Side-chain replacements in a minibinder against a plant esterase-family protein

Our target is a phospholipase/carboxylesterase/thioesterase domain-containing protein from Mesangiospermae, possibly just one domain of it.

Target sequence: MKNFLVTFGRIYGVIKLGIGGFSMGAATSLYCATCFIHGKYENGDLYPTNLSAVVGLSGWLPCSKNLKAKIERHDEVARRVASLPILLCHGKGDDVVPYKLGEKSALALSSNGFENMTFKSYNGLGHYTIPEEMEDVCTWLTSKLGLDSR

Starting minibinder, 81 residues: EKYAKDFVKFFRKLSKKFGGLFVILSPASENKEEEKEVIKAIIKFLKKRLKEVEKNKDSKHIIEVVKIQLSLYERFLKRLS

Here is the predicted structure of the unmutated complex.
């Protein structure tokens, strides 16, 4: 993963990277986002591209207990946390990943300084996606990744 | 042409490696026609992959993720048109 991003970035310039998932994949995407908020390799070199967007569909935030400690260690990390766009979408009728777990995840993110986090809920939606949700995701991604100016 | 081919190859590797996730890349191209060609190539790949995952009866989760990716890129292309 990291090696491909660095190589591609050197050859073709900066790219904007978004990551997301549905259900367990959404949880994985959120976890990865909390791990990549440093934006640097161990030796202090900057990544050639930062994570520009995170989308979680019908998921949850794992391992939230350690989140505050990770953020409070570095001013640069706090700045990245505040600016990282995150979209969480969840159906109020979801009985597989309960809606309250999605809502709790959104609150955990916003209380830990993820100020560019958006939570969208959908009445009557269960554990699946619908066209309205997908259009909302597309609109949001277009804005956050700069696709609307093209 | 080389840029679009390399971008699609890179996208395919990421998509396979992150099976349960979807990856969205914004091409760093100054040429709108080249960007459209990249997006069209990604859509072609995702349509082929959707047929593969449905035919092989891969997990519902993987099928849903590929459908989500395809829907997003088709909507991106529509907005560029």
């Amino acid at each position: 993963m990291k090696n491909f991003l660095v190589t591609f970035g050197r050859i073709y310039g900066v790219i904007k990277l978004g990551i997301g998932g549905f259900s367990m994949g959404a949880a994985t995407s959120l976890y990865c986002a909390t791990c990549f908020i440093h934006g640097k390799y161990e030796n202090g070199d900057l990544y050639p591209t930062n994570l520009s967007a995170v989308v979680g569909l019908s998921g949850w935030l794992p391992c939230s207990k350690n989140l505050k400690a990770k953020i409070e260690r570095h001013d640069e990390v706090a700045r990245r946390v505040a600016s990282l766009p995150i979209l969480l979408c969840h159906g109020k009728g979801d009985d597989v990943v309960p809606y309250k777990l999605g809502e709790k995840s959104a609150l955990a993110l916003s209380s830990n300084g993820f100020e560019n986090m958006t939570f969208k809920s959908y009445n009557g939606l269960g554990h699946y996606t619908i066209p309205e949700e997908m259009e909302d995701v597309c609109t949001w991604l277009t804005s956050k990744l700069g696709l609307d100016s093209r | 042409e080389k840029y679009a081919k390399d971008f699609v190859k890179f996208f395919r590797k990421l998509s396979k490696k992150f099976g349960g996730l979807f990856v969205i890349l914004s091409p760093a191209s100054e040429n709108k026609e080249e960007e459209k060609e990249v997006i069209k190539a990604i859509i072609k790949f995702l349509k082929k992959r959707l047929k593969e995952v449905e035919k092989n009866k891969d997990s519902k989760h993987i099928i849903e993720v590929v459908k989500i990716q395809l829907s997003l890129y088709e909507r991106f292309l529509k907005r560029l048109s």

All structures and binding effects here are computed, not measured, and they may be mistaken.

1. The predicted binding call for Y3N is about no change. In the binder's first helix, Y3 rests against target F8 and Y12, whereas the smaller asparagine only grazes Y12. Binder F10 picks up a contact with target Y12, which may compensate. The starting design remains the incumbent.

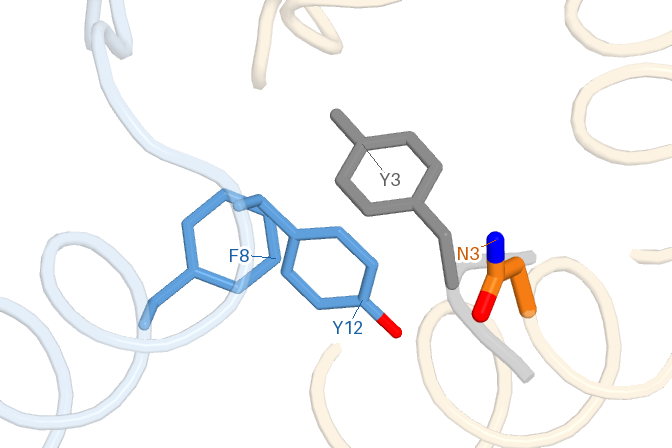
Y3N beside target F8 and Y12, with the old side chain gray, the new one orange and target residues blue. The close-ups each come from a single predicted structure, whose polar contacts are dashed; some don't hold up in repeat predictions, and the text doesn't count them.

2. For L21Y+F22L+I24K, predicted affinity is far lower than the incumbent's, and no reliable complex emerges. In the incumbent, binder loop residue L21 touches target G25 and T28, while binder F22 and I24 form a strand that hydrogen-bonds to the backbone of target G20 and G18. Binder I24 also meets target L141 and L145, plausibly poor company for a lysine.

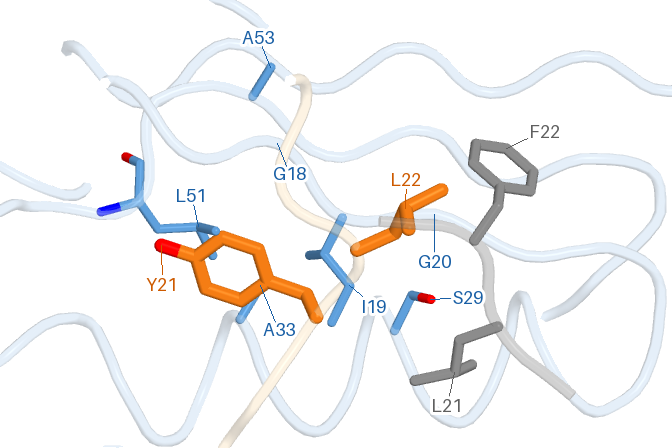
L21Y+F22L, laid onto the earlier design's pose, near target G18, I19, G20 and S29.

3. Benchmarked against the incumbent, G20E ranks higher for predicted binding. This binder loop position hardly reaches the target: glycine brushes target G21, F22 and G25, and glutamate brushes M24 and G25. These contacts do not explain the gain, though replacing glycine might steady the loop ahead of the strand. We carry G20E forward.

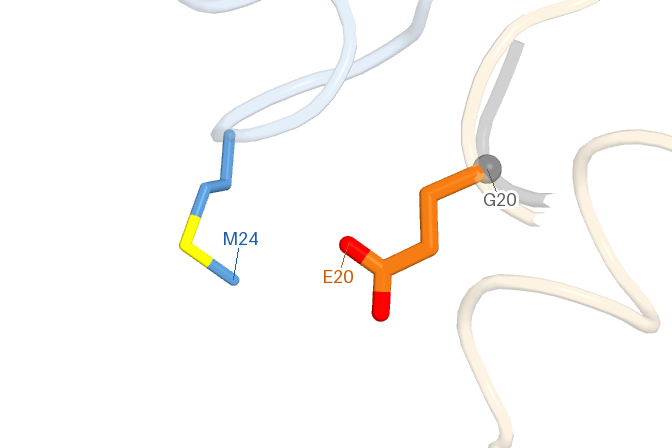
G20E beside target M24.

4. F18D+F22Y+F76L is predicted to weaken binding sharply. Binder loop residue 18 loses its contact with target M1. Binder Y22 keeps the backbone hydrogen bond but no longer reaches target V55. In the third helix, binder L76 retains target L147 but gives up C138 and L141. Nonpolar contact thins at all these sites, so we cannot single one out.

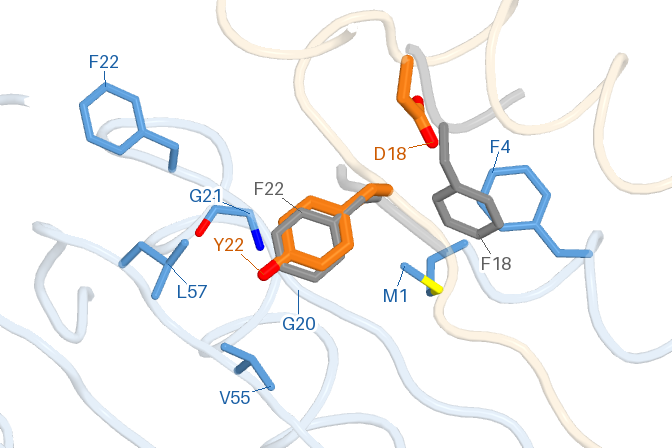
F22Y+F18D with target M1, F4, G20, G21, V55 and L57.

5. Relative to the incumbent, F22S+I24Y+F76M makes a much poorer predicted binder, with no dependable placement on the target. Serine removes the binder ring that covers target G20, G21, V55 and L57. Tyrosine adds bulk beside target L145, and methionine replaces the ring against target C138, L141 and L147. Any of these could spoil the fit.

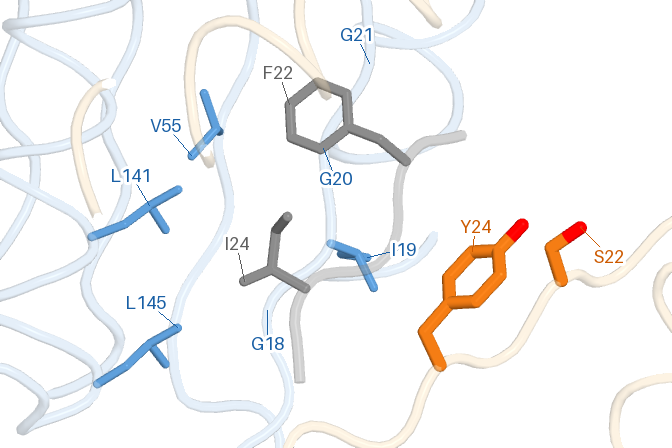
F22S+I24Y, laid onto the earlier design's pose, near target G18, G20, V55, L141 and L145.

6. The computed call for L14Y+I24N+S26Y is a large loss, and the binding arrangement becomes uncertain. In the incumbent, binder L14 touches target M1, and binder I24 and S26 pair with the target strand while contacting L145. Asparagine is polar and less suited to a strand than isoleucine, and the tyrosines need extra room, but these explanations remain inferences.

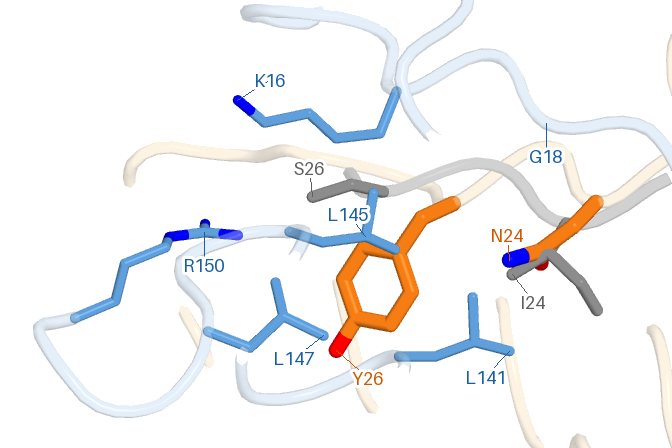
S26Y+I24N with target K16, G18, L141, L145 and L147.

7. With S26M, predicted affinity is similar to the incumbent's. The backbone hydrogen bond to target K16 survives. Binder residue 26 gives up its hydrogen bond to the backbone of target L145 and lies against L147 instead. Trading a polar contact for a nonpolar one seems to come out even, and the incumbent stays.

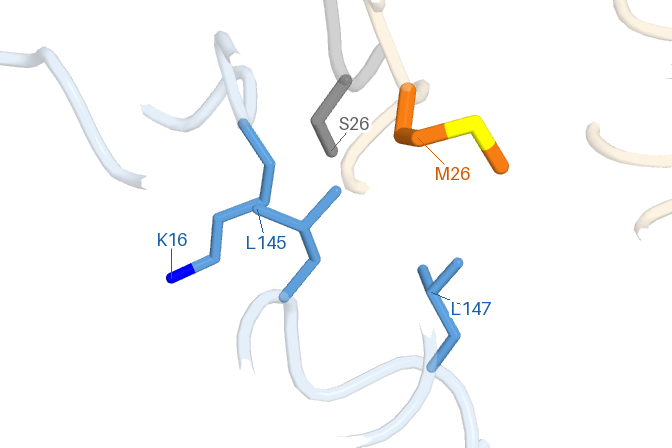
S26M with target K16, L145 and L147.

8. Set against the incumbent, R79Q ranks lower for predicted binding. Near the end of the binder's third helix, R79 forms a salt bridge with target E135, hydrogen-bonds to T139 and touches C138. The shorter, neutral glutamine bonds to target T142 instead. That bond apparently cannot make up for arginine's charge and reach.

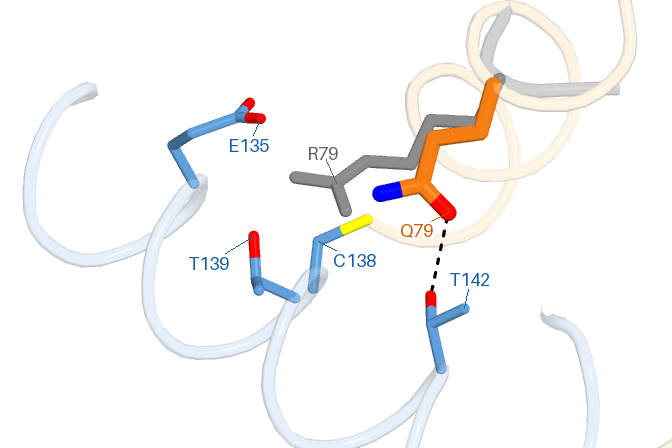
R79Q with target E135, C138, T139 and T142.

9. L21I+L25I+R79E is expected to weaken binding severely, leaving no trustworthy model of the complex. Binder L21 fits against target G25, T28 and S29, and binder L25 against I15 and L17. Isoleucine branches closer to the backbone and may fit these sites differently. Glutamate at binder position 79 could also repel target E135.

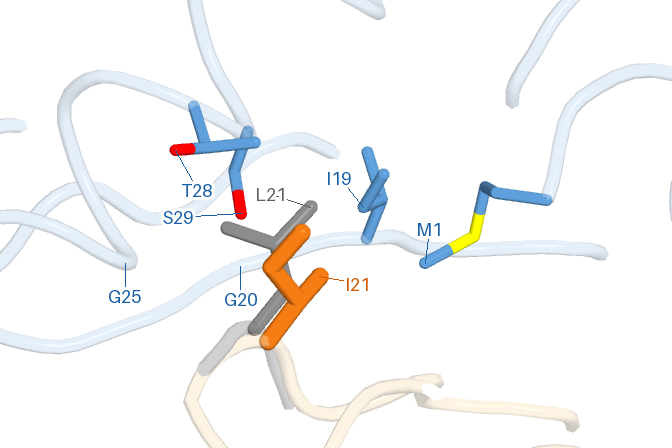
L21I with target I19, G25, T28 and S29.

10. Compared with the incumbent, F10E+F76W+L80M makes a poorer predicted binder. Binder F10 touches target F4, L5 and I15, but glutamate keeps only F4. Binder W76, despite its size, retains only target L147, and binder M80 loses leucine's faint contact with that residue. Reduced hydrophobic coverage is a plausible cause.

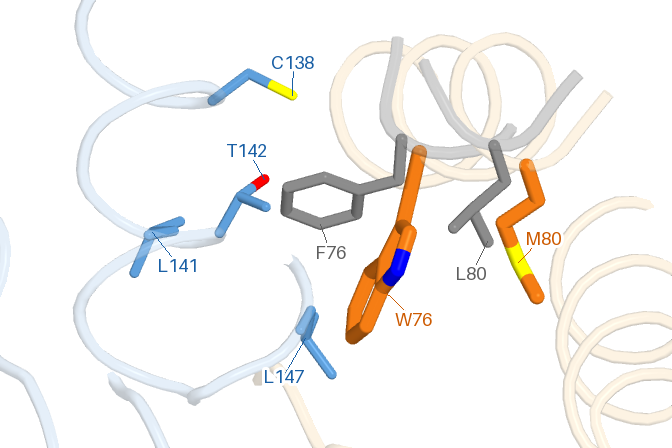
F76W+L80M with target C138, L141, T142 and L147.

11. The predicted call for F7L+L72F+F76K is a large loss, with no credible docking. Binder F7 normally meets target F8, while binder L72 and F76 together cover target M134, V137, C138, L141 and L147. A larger ring at 72 may crowd this nonpolar surface, and lysine at 76 would bring a charge onto it.

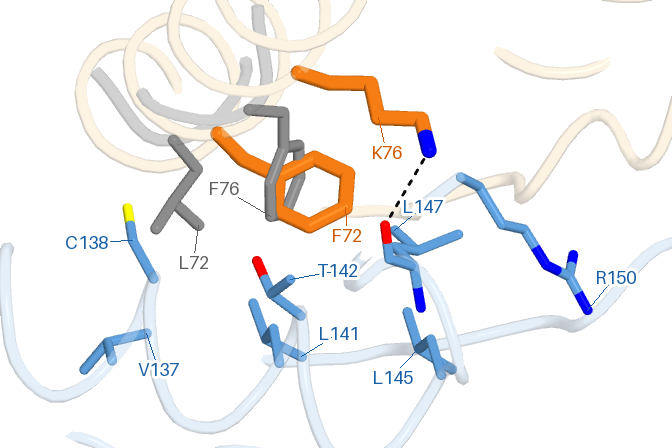
L72F+F76K with target V137, C138, L141, L145 and L147.

12. For F18I+A28F+I68W, computed affinity is far lower, and the binder's position is unresolved. In the incumbent, binder F18 touches target M1, binder A28 sits by target G13 and V14, and binder I68, in the third helix, meets target M134. The new rings may be too bulky, though we cannot separate that from the ring lost at 18.

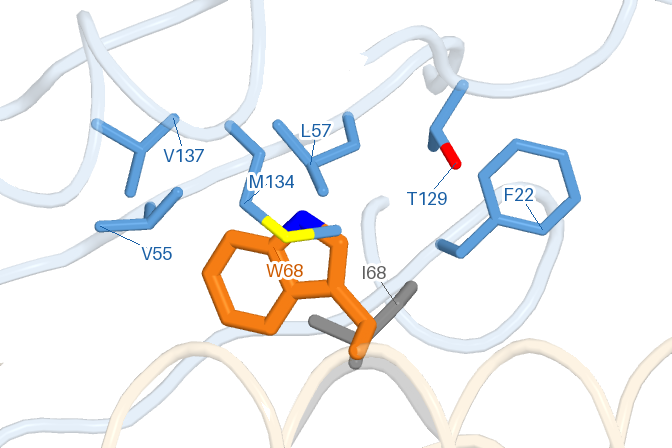
I68W with target F22, V55, L57, T129, M134 and V137.

13. Measured up against the incumbent in the model, S26M+A28K+V65Q ranks higher for binding. Binder M26 lies against target L145 and L147, while binder K28 lets go of target G13 and V14. In the third helix, binder V65 has no lasting target contact, but glutamine reaches target G21 and hydrogen-bonds to the backbone of target F22. That bond is an appealing explanation, since S26M alone changes little, but Q65 is never tested by itself. All three replacements go forward.

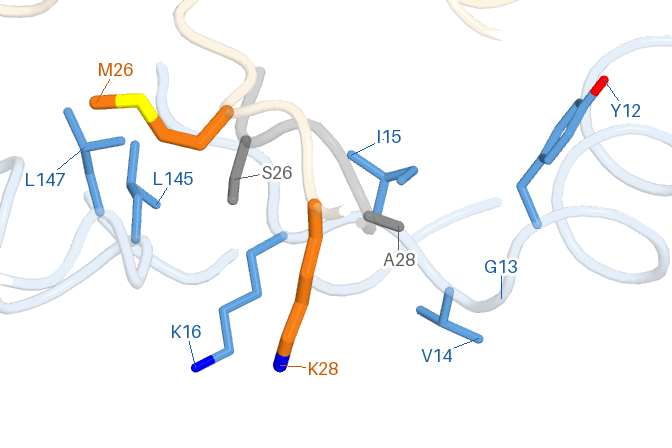
S26M+A28K with target G13, V14, K16, L145 and L147.

14. L14A+L21M+I24Q is predicted to weaken binding greatly, and no convincing complex forms. Alanine shortens the binder side chain touching target L5. Methionine changes the shape presented to target I19, T28 and S29. Glutamine puts a polar group where binder I24 meets target L141 and L145, a likely mismatch.

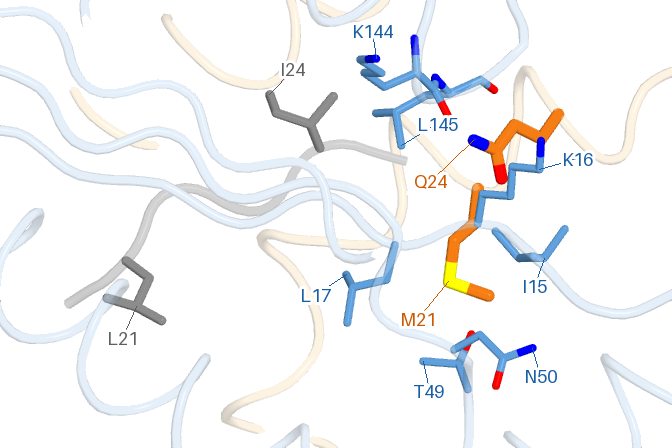
L21M+I24Q, laid onto the earlier design's pose, near target I15, K16, L17 and L145.

15. Relative to the incumbent, L72E makes a far poorer predicted binder, without a reliable bound structure. Here one replacement is enough. Binder L72 nestles against M134, V137, C138 and L141 on a target helix. Glutamate would probably have to bury its charge among these nonpolar side chains, with little to repay the loss of water.

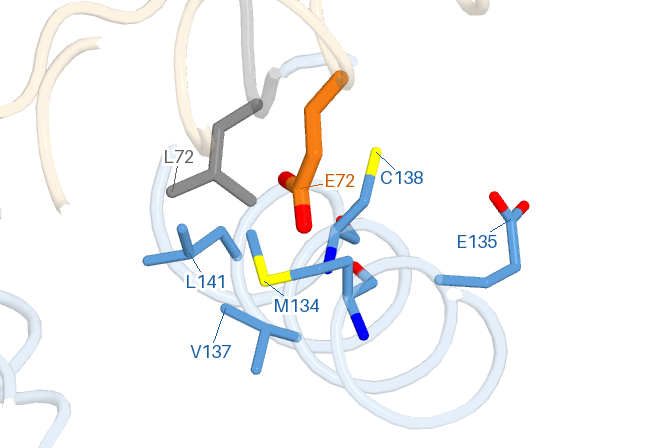
L72E, laid onto the earlier design's pose, near target M134, V137, C138 and L141.

16. The computed call for Y3W+D6K+E64D is a gain. Binder residue 3 moves from target Y12 to G13, and residue 6 gives up target F8 and its hydrogen bond to Y12. In the third helix, binder E64 rests on target F22, whereas the shorter aspartate hydrogen-bonds to T129 and touches M134. The binder also settles differently, bringing its F22 against target L141, so the gain may involve the whole fit. This becomes the incumbent.

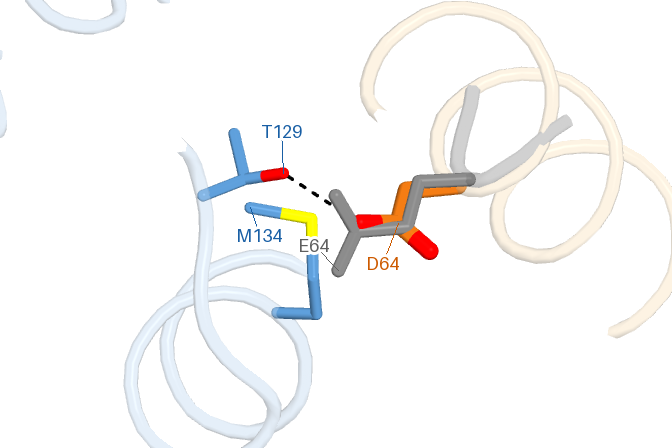
E64D with target T129 and M134, the old binder laid onto the new pose.

17. With D64E, predicted affinity is lower than the incumbent's. Restoring glutamate swaps the target T129 bond and M134 contact for a contact with target F22. The binder moves, and its M26 loses the backbone bond to target K16. This reversal isolates position 64: with the charge unchanged, aspartate's shorter reach appears to matter. We keep D64.

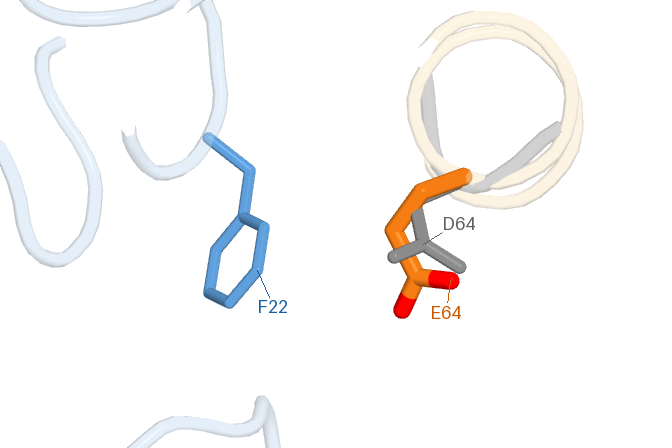
D64E beside target F22, the old binder laid onto the new pose.

18. Benchmarked against the incumbent, K6A+E34V+H61L ranks far lower for predicted binding. Binder A6 gains a contact with target Y12, while position 34, in the second helix, stays clear of the target either way. In the third helix, binder H61 lies against target F22, but leucine meets M24 instead. As the binder repositions, its L14 and F18 leave target F4.

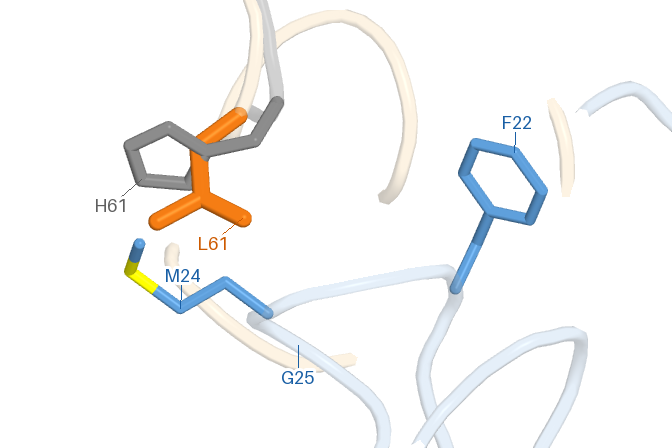
H61L with target F22, M24 and G25, the old binder laid onto the new pose.

19. H61L alone is predicted to weaken binding. Binder residue 61 again trades target F22 for M24, and the binder shifts, separating its L21 from target T28 and its F22 from target L141. Histidine's ring may help hold the favored alignment. The loss is smaller than in the previous variant, suggesting that K6A, E34V or both add a cost there.

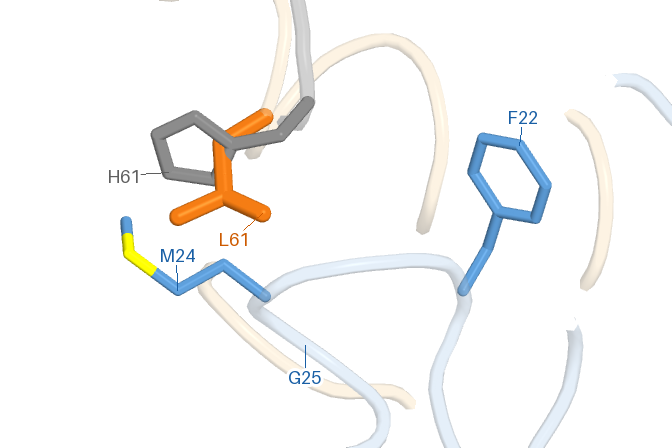
H61L alone with target F22, M24 and G25, the old binder laid onto the new pose.

The best design overall is variant 16, which carries Y3W+D6K+G20E+S26M+A28K+E64D+V65Q. It is predicted to bind far better than the start, with a confidently modelled interface.

Final sequence: EKWAKKFVKFFRKLSKKFGELFVILMPKSENKEEEKEVIKAIIKFLKKRLKEVEKNKDSKHIIDQVKIQLSLYERFLKRLS

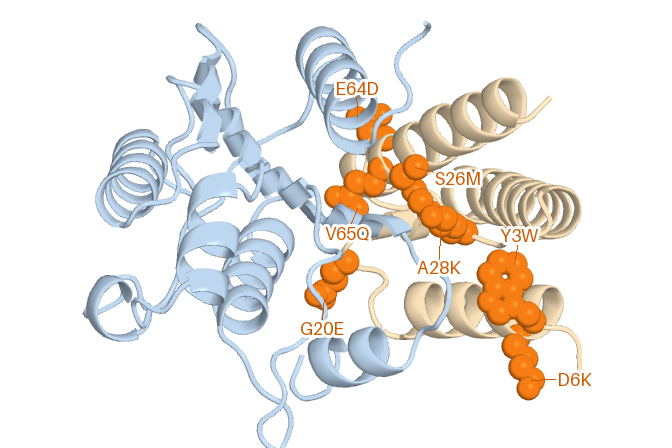
The final complex, with the target pale blue, the binder pale orange and side chains that differ from the start as orange spheres.

So what does this target want? The predictions favor a binder strand, residues 22 to 28, paired backbone to backbone with target G13 to G20. They favor keeping binder L21, F22 and I24 hydrophobic and in their present shapes, although these are only ever replaced alongside other residues. Position 26 accepts serine or methionine. Nonpolar binder residues F7, F10, L14 and F18 cover the target's N-terminal region.

On the binder's third helix, the predictions favor hydrophobic I68, L72 and F76 against target V137, L141 and L147, with the clearest evidence for L72. Around them, they favor histidine at 61 against target F22, a short aspartate at 64 bonding to target T129, and arginine at 79, which in the final model bonds to the backbone of target D148. Glutamate at binder 20 also helps, for unclear reasons, and glutamine at 65 may help through its bond to the target backbone.

Above all, the predictions argue against a charge at binder position 72. More tentatively, they disfavor polar residues at 24, the loss of phenylalanine at 22 or 76, and extra bulk within the hydrophobic core of the interface.